# Fitting a nanobody to a Treponema adenylyltransferase

The target was a probable nicotinate-nucleotide adenylyltransferase from Treponema sp., or possibly one domain of it: MKIAVLGGSFNPIHIGHLALADEVCSVLHYDKLLFIPTYKPPHKEMADSVSAQQRLEMVNLACMEDGRFEVESCEIDRGGLSYTYDTILHLQEKYSGVLEGKIGLVMGDDLLPGFHLWNHASDIASMCQLILAKRPFKKEKGSHANKDKGDYGKVAYATTDLDGNTLYDVNKDPLFKDALSIQNPELMVSSTEIRRRVAEGKPFKYLVPPSVFRYINERAIYGSNCINK

The starting binder was a nanobody (VHH) of 122 residues: QLQLVESGGGLVQAGGSLRLSCTASGFTYPAGWFRQGPGKEREFVASIGGDGGGTYYADSVKGRFTISRDNAKNTLYLQMNSLKSEDTAVYYCATPDGEGGNVLDPEGMSYWGKGTRVTVSS

Computed backbone of the complex, before any changes:
């Protein structure tokens, strides 16, 4: 069984996440994709006011219509520090009898410039197949910031100082030498935009799965005052 | 909400040293120091991994500044040696919302301190 994982807040899970998961399973031939909601302490104030359990329930509802998708609660169950290294070790043991090859770790390309500072980053890179995905909303700015039309692997995320000098270049880091790029659809959908639309009474029905839409309205989360007619 | 409080800034002569501190509830992820000089935009100074492993420095401070952290005290430090007039700035600590923020980029940070002023006189 080839297993991929996608971490995130999923606040809420939306069609952008599902389209990415579908691409990973269909194009890279993973049998299962695990959605892994991150832990956040319940007492911290959040703009969304949504519990970890509610995020898990919405992800589970989204997964129920596709047998390739499953919610994995291990980060929320563990609580405290949510290091990806600990999650990968847990899943390697949980699936040890059926796992084929390396776990596919799906990473949005916005995460790459900081990856080398993650706890045990070099171990993660050796233990996982890194799968690099386009970020749906964070395009390069400016009329002169044209992306090259080559393979996605040519998209360099370089962090620069104020004078334009390179501080860090993802393409020069050997941590990514075996990474696979995926040409996932860049849908202009984000959880932040959905939360804003719900709070403002704006339409969001087709930005999430139907079951998640009903859940949001029935539980009046994100400030929903709409009842689906 | 996570609150970050910087301290240790002040006036120092060129060639001197200062140690900045940043205290917060729940430093669990990578964190960093940034600075804003007079009339300039906020820029990266140094970053450190969540467990104290892995450090990265802007070229302008490399070899002179040392970032460290004490997670038992929820405290981030910046030891600044061999200070230059160009180091005059308001210094900020910052941390992302989770493991995945780009700690080399101000836009990758979700929580910021109010800053501590460092003035280096010639």
């Amino acid at each position: 069984m080839k297993i991929a994982v996608l971490g995130g807040s999923f606040n809420p899970i939306h069609i952008g996440h599902l389209a990415l998961a579908d691409e990973v399973c269909s194009v890279l031939h993973y049998d299962k994709l695990l959605f892994i909601p991150t832990y956040k302490p319940p007492h911290k104030e959040m703009a969304d006011s949504v519990s970890a359990q509610q995020r898990l329930e919405m992800v589970n509802l989204a997964c129920m219509e596709d047998g390739r998708f499953e919610v994995e609660s291990c980060e929320i169950d563990r609580g405290g520090l949510s290091y990806t290294y600990d999650t990968i070790l847990h899943l390697q043991e949980k699936y040890s009898g059926v796992l084929e090859g390396k776990i596919g770790l799906v990473m949005g390309d916005d995460l790459l410039p900081g990856f080398h500072l993650w706890n045990h980053a070099s171990d993660i890179a050796s233990m996982c197949q890194l799968i690099l995905a386009k970020r749906p909303f964070k395009k390069e700015k400016g009329s002169h910031a044209n992306k090259d039309k080559g393979d996605y692997g040519k998209v360099a995320y370089a962090t620069t100082d104020l004078d334009g000098n390179t501080l860090y270049d993802v393409n020069k880091d050997p941590l990514f030498k075996d990474a696979l790029s995926i040409q996932n659809p860049e849908l202009m959908v984000s959880s932040t935009e959905i939360r804003r639309r719900v709070a403002e009474g704006k339409p969001f029905k087709y930005l999430v799965p139907p079951s998640v839409f009903r859940y949001i309205n029935e539980r009046a989360i994100y400030g929903s005052n709409c009842i689906n007619k | 909400q996570l609150q970050l409080v910087e301290s240790g800034g002040g006036l120092v002569q060129a060639g001197g040293s200062l140690r900045l501190s940043c205290t917060a509830s729940g430093f669990t992820y990578p964190a960093g120091w940034f600075r804003q000089g007079p009339g300039k935009e906020r820029e990266f100074v140094a970053s450190i991994g969540g467990d104290g492993g892995g450090t990265y420095y802007a070229d302008s401070v490399k070899g002179r500044f040392t970032i460290s952290r004490d997670n038992a005290k929820n405290t981030l430090y910046l030891q600044m040696n061999s200070l230059k007039s160009e180091d005059t700035a308001v210094y900020y600590c910052a941390t992302p919302d989770g493991e995945g923020g780009n700690v080399l980029d101000p836009e990758g940070m979700s929580y910021w301190g109010k800053g501590t002023r460092v003035t280096v006189s010639s």

The site centred on the target loop from His116 to His120, which offered hydrophobic surface at Leu117 and Trp118 and a hydrogen-bonding partner in Asn119. Target residues Leu81 to Thr84 formed another patch, while Thr159, Leu162, Leu167 and Tyr168 extended the surface.

In the starting design, the binder's first variable loop (CDR1) met target Leu81 and Tyr83. CDR2 placed Asp51 against target Asn119, and the nearby binder Tyr56 lay on target Leu167 and Tyr168. In CDR3, Glu99 reached target Thr84 and Trp118, Val103 covered target Leu117, and Leu104 rested on target Tyr168.

Every structure here was predicted, and every binding outcome was inferred from those structures rather than measured. Residues are numbered sequentially along each chain, not by an antibody scheme. In each round, a script made a change to the best design so far, called the template, and the variant was compared with it.

## CDR3 beside target Thr159

The first round made D105I, and predicted affinity increased. Binder Asp105 had only grazed target Thr159, and the isoleucine made similarly light contact with Thr159 and Thr160. Elsewhere, binder Tyr29 gained a hydrogen bond to the backbone of target Ser82, while binder Glu43 came away from target Leu162.

A hydrophobic side chain may be easier than a carboxylate to shield from water here, though the distant adjustments could also have contributed. Ile105 became part of the template.

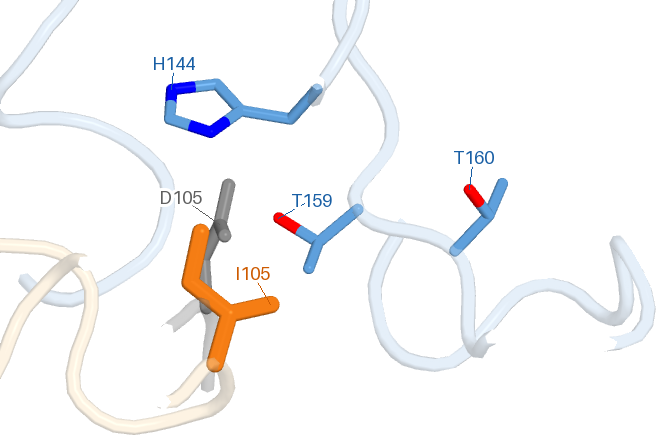
D105I is shown with the old side chain in gray, the new one in orange, and target His144, Thr159 and Thr160 in blue. Dashes in these pictures mark polar contacts in a single prediction; the text follows the consensus of the predictions, so the two can differ.

## Around target Leu117 and Trp118

With T55Y, in CDR2, predicted affinity stayed about the same. Binder Thr55 had sat at the fringe of target Leu117, and the much larger tyrosine only skimmed His116 and Leu117. Binder Pro30 also settled against target Leu117, with no evident net benefit. The ring apparently found little surface to bury, and the template kept threonine.

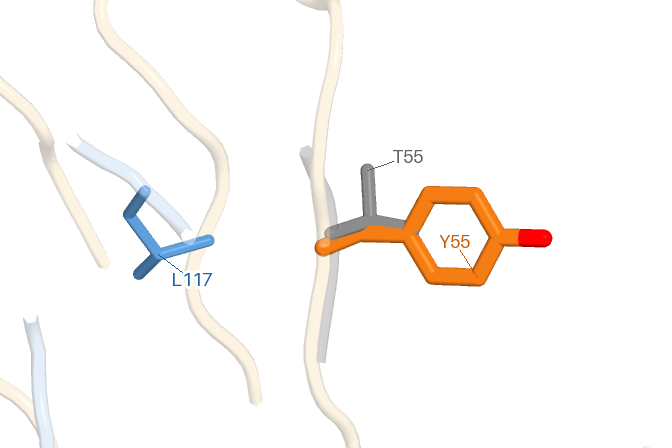
T55Y is shown beside target Leu117.

G100I, in CDR3, was expected to reduce affinity. Binder Gly100 had been in faint contact with target Leu111 and Trp118. The isoleucine could not be placed reliably in the model, so its contacts cannot explain the result. A branched side chain may be awkward in a loop shaped by glycine, but that is conjecture. Gly100 stayed.

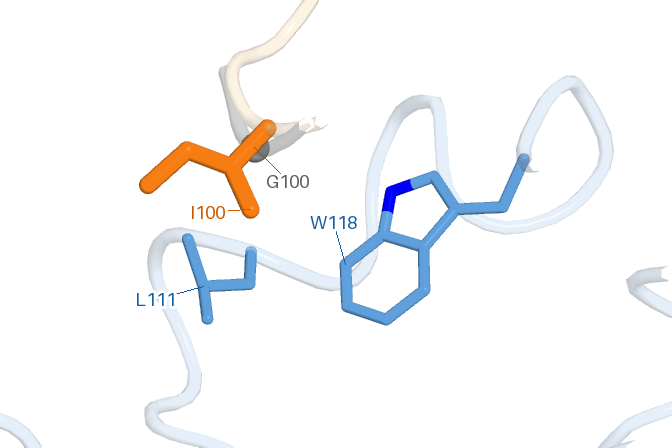
G100I is shown with target Leu111 and Trp118.

The next round tried G54S in CDR2, which increased predicted affinity. Binder Gly54 had scarcely reached target Leu117, whereas serine packed against it. The small side chain plausibly closed a gap, and it may also have steadied a glycine-rich loop. Ser54 was carried forward alongside Ile105.

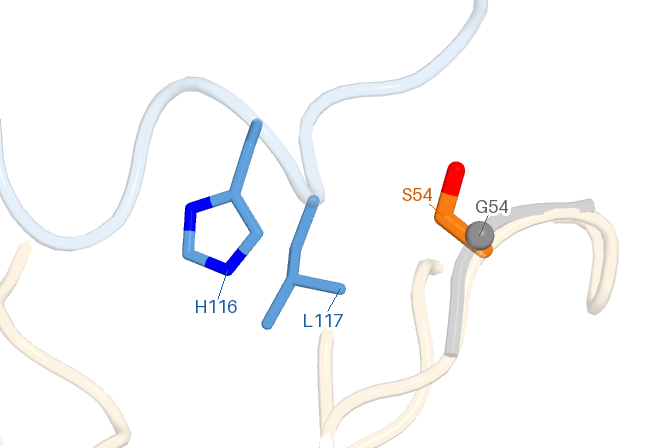
G54S is shown near target His116 and Leu117.

T55M left predicted affinity essentially unchanged. Although methionine is long and flexible, it made only the glancing contact with target Leu117 that threonine had made. Together with the tyrosine result, this suggested that binder position 55 was too peripheral for extra hydrophobic bulk to matter. The change was not kept.

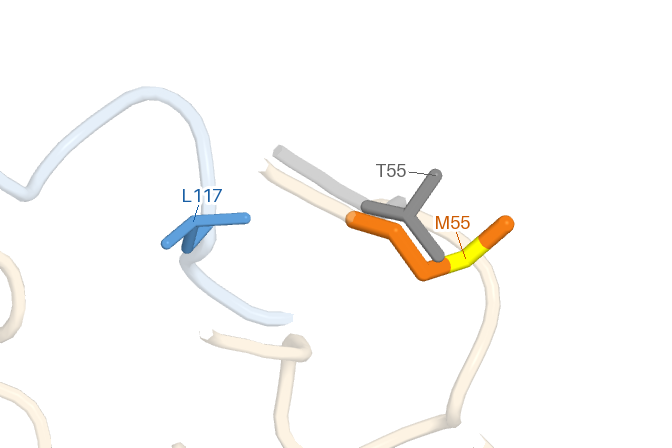
T55M is shown next to target Leu117.

Predicted affinity decreased with G49W, near the start of CDR2. Binder Gly49 had just brushed target Leu117, while tryptophan spread across Leu117, Trp118 and Asn119. Binder Leu104 also gained packing against target Thr159 and Leu167, but binder Thr28 lost its hydrogen bond to target Tyr83.

Broader contact does not guarantee a better fit. Accommodating the large indole ring may have strained the loop or shifted the binder, at a cost greater than the packing repaid. The template stayed as it was.

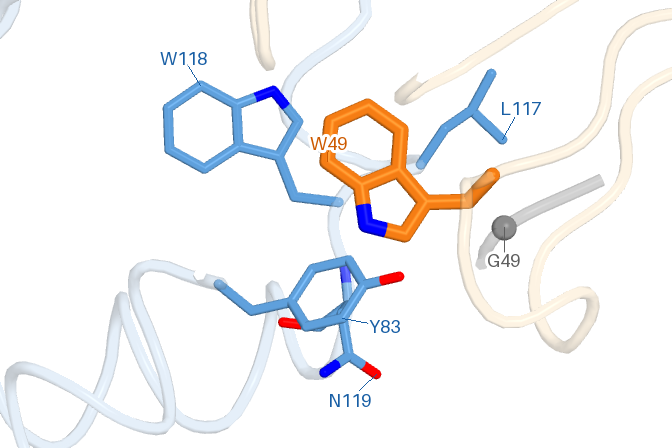
G49W is shown among target Tyr83, Leu117, Trp118 and Asn119.

At the same position, G49S was expected to enhance affinity greatly. Serine turned glycine's marginal contact with target Leu117 into close packing. Other contacts formed between binder Phe27 and target Leu81, binder Glu41 and target Leu162, and binder Tyr56 and target His116. Binder Thr28 gave up both its packing against target Leu81 and its hydrogen bond to Tyr83.

That hydrogen bond disappeared with tryptophan too, so its loss cannot account for the opposite outcomes. Size is a likelier explanation: the space beside target Leu117 seemed to suit a small side chain better than either none or a bulky ring. The template now carried G49S/G54S/D105I.

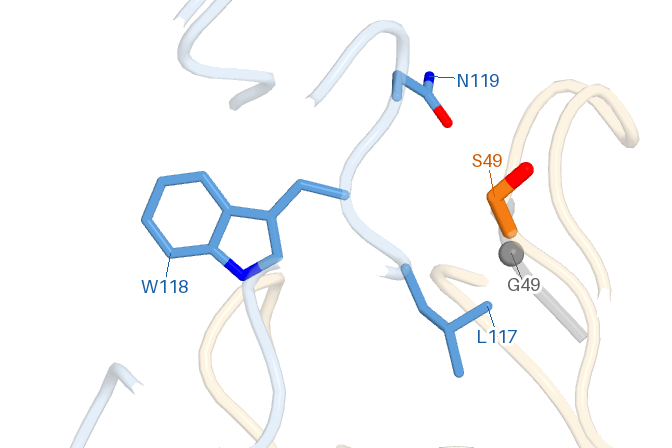
G49S is shown with target Leu117, Trp118 and Asn119.

## The glutamates of CDR3

E99N sharply decreased predicted affinity. Binder Glu99 had lain against target Tyr83 and Trp118, hydrogen-bonded to both the side chain and backbone of Thr84, and used its own backbone to bond with Trp118. Asparagine retained only hydrogen bonding to the Thr84 side chain.

The effects spread further. Binder Tyr29 and Asp51 lost their hydrogen bonds to target Ser82 and Asn119, respectively, and binder Glu41 left target Leu162. New contacts from binder Thr28 to target Tyr83 and from binder Pro30 to target Leu117 did not compensate. The shorter, neutral side chain probably could not link the two target segments as glutamate had, and Glu99 was retained.

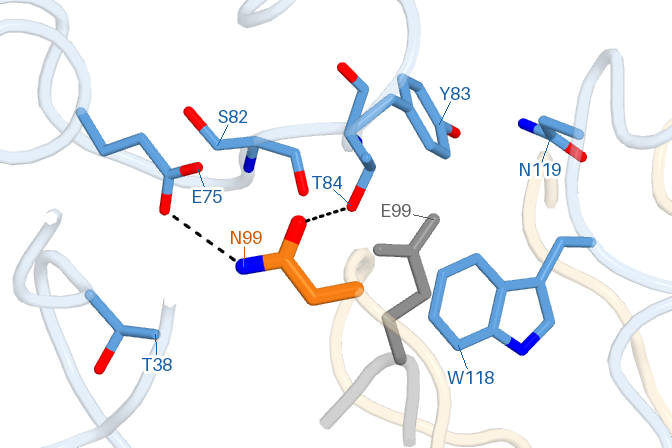
E99N is shown with target residues including Ser82, Tyr83, Thr84, Trp118 and Asn119.

Further along CDR3, E107D was expected to reduce affinity. Binder Glu107 had rested against target Lys141, whereas aspartate made only tenuous contact with Glu140 and Lys141. Both side chains are negatively charged, which points to reach as the difference. Proximity to the like charge of target Glu140 may have added a penalty. The template kept glutamate.

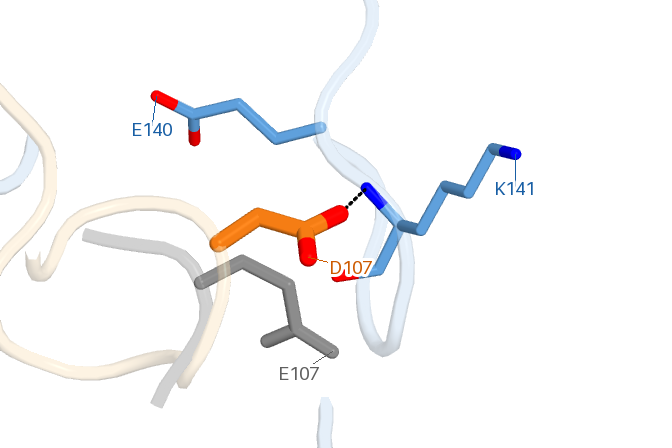
E107D is shown beside target Glu140 and Lys141.

## The aromatic surfaces of target Tyr83 and Trp118

In CDR1, Y29T lowered predicted affinity. Binder Tyr29 had covered target Leu81 and Tyr83 while hydrogen-bonding to the backbone of Ser82. Threonine kept only the Leu81 contact, and binder Phe27 lost its own packing against that leucine. Threonine also has a hydroxyl, but it apparently could not replace the surface and reach provided by the ring. Tyr29 remained.

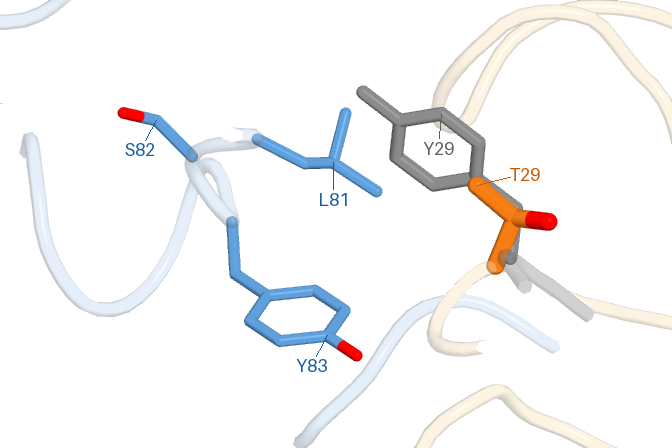
Y29T is shown with target Leu81, Ser82 and Tyr83.

The following round made G100L in CDR3, and predicted affinity decreased steeply. Leucine packed against target Leu111 and Trp118, which glycine had only grazed, and binder Thr28 replaced Phe27 against target Leu81.

These contacts look chemically reasonable and do not explain the decline. Since isoleucine also fared worse than glycine, the loop may need glycine's compactness or backbone freedom immediately after binder Glu99. The change was discarded.

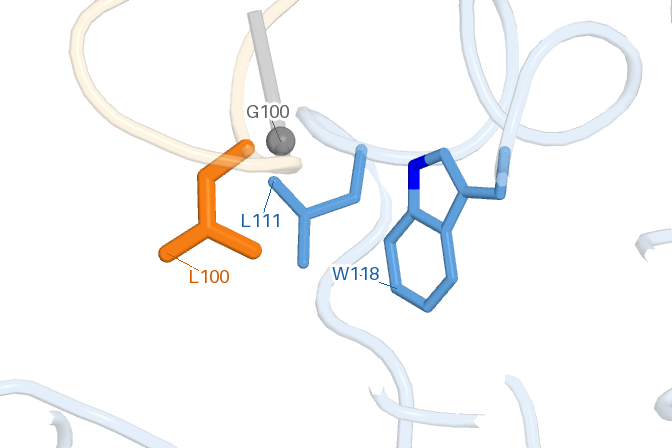
G100L is shown near target Leu111 and Trp118.

## CDR2 against target Asn119

D51H was expected to reduce affinity. Binder Asp51 had packed against target Asn119 and bonded to it through the binder backbone. Histidine preserved both interactions and added a side-chain hydrogen bond to Asn119, so the contacts alone leave the outcome unexplained. Aspartate's compact shape or charge may have suited this turn better, and it stayed in the template.

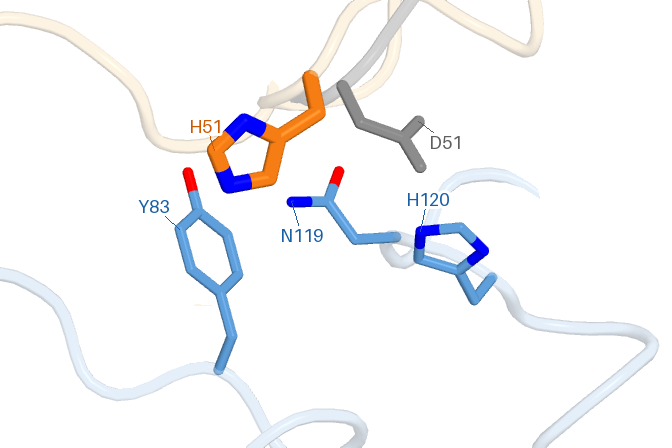
D51H is shown with target Tyr83, Asn119 and His120.

One residue earlier, G50L brought a large decrease in predicted affinity. The backbone of binder Gly50 had hydrogen-bonded to target Asn119, but leucine lost that bond and leaned on target Tyr83. Binder Tyr29 lost its bond to target Ser82, and binder Phe27 and Glu41 came away from target Leu81 and Leu162, respectively. Binder Thr28 and Pro30 gained packing against target Leu81 and Leu117.

When a side-chain substitution removes a backbone bond, the loop has probably moved to make room. Gly50 was kept.

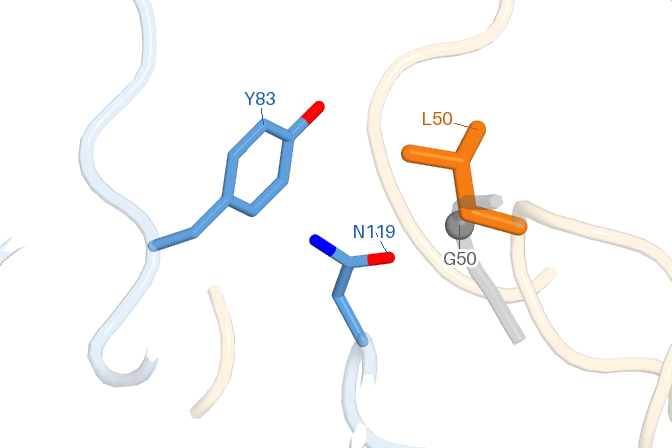
G50L is shown alongside target Tyr83 and Asn119.

D51E was expected to reduce affinity substantially. Glutamate still lay against target Asn119, but the backbone hydrogen bond made by binder Asp51 was gone. Binder Thr28 again took over from Phe27 at target Leu81. With the charge conserved, the extra length was the likely problem, consistent with the decline seen for the larger histidine. The template retained Asp51.

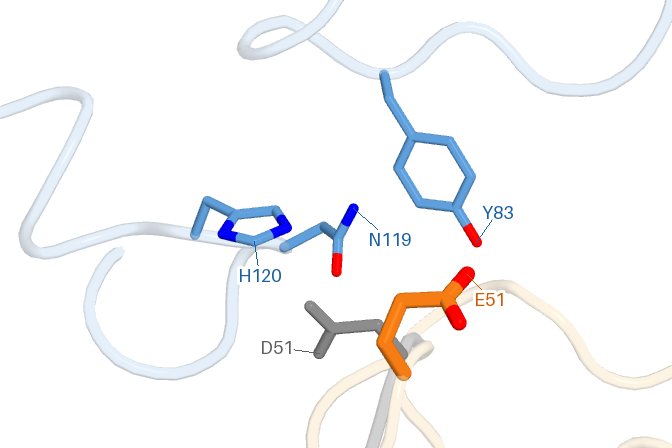
D51E is shown near target Tyr83, Asn119 and His120.

## The whole interface

The best design overall was G49S/G54S/D105I, with a confidently modelled interface and far higher predicted affinity than the start: QLQLVESGGGLVQAGGSLRLSCTASGFTYPAGWFRQGPGKEREFVASISGDGGSTYYADSVKGRFTISRDNAKNTLYLQMNSLKSEDTAVYYCATPDGEGGNVLIPEGMSYWGKGTRVTVSS

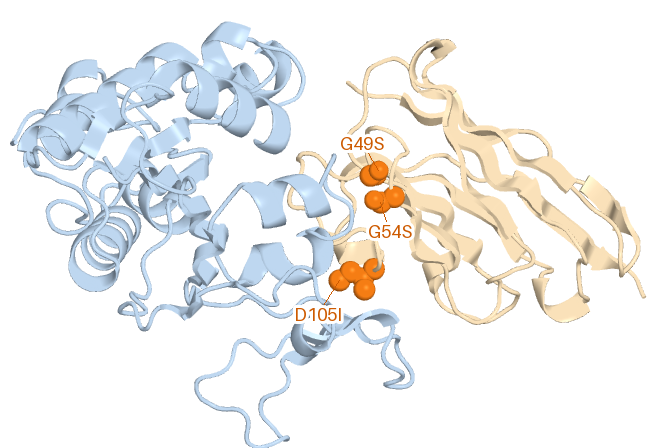
The final complex is shown with the target in pale blue, the binder in pale orange, and the side chains changed by G49S/G54S/D105I as orange spheres.

The predictions favored a close fit around target Leu117, with small serines at binder positions 49 and 54 joining Tyr56 and Val103. They also preferred isoleucine to aspartate at binder position 105, which lay against target Glu140 in the final model.

Several positions appeared to need reach. Binder Glu99 linked target Tyr83, Thr84 and Trp118, binder Glu107 extended to target Lys141, and binder Tyr29 supplied an aromatic ring and hydrogen bonding along target Leu81 to Tyr83. At target Asn119, the preference was for the compact binder pair Gly50 and Asp51, bonding through their backbones. Binder Phe27, Phe44 and Leu104 added hydrophobic contacts, though no alternatives were tried there.

The predictions disfavored bulk at binder positions 49, 50 and 100, larger residues at 51, and shorter ones at 29, 99 and 107, while the changes at 55 made little difference. Overall, they favored filling small gaps with small side chains while preserving the hydrogen bonds to target Ser82, Thr84, Trp118 and Asn119.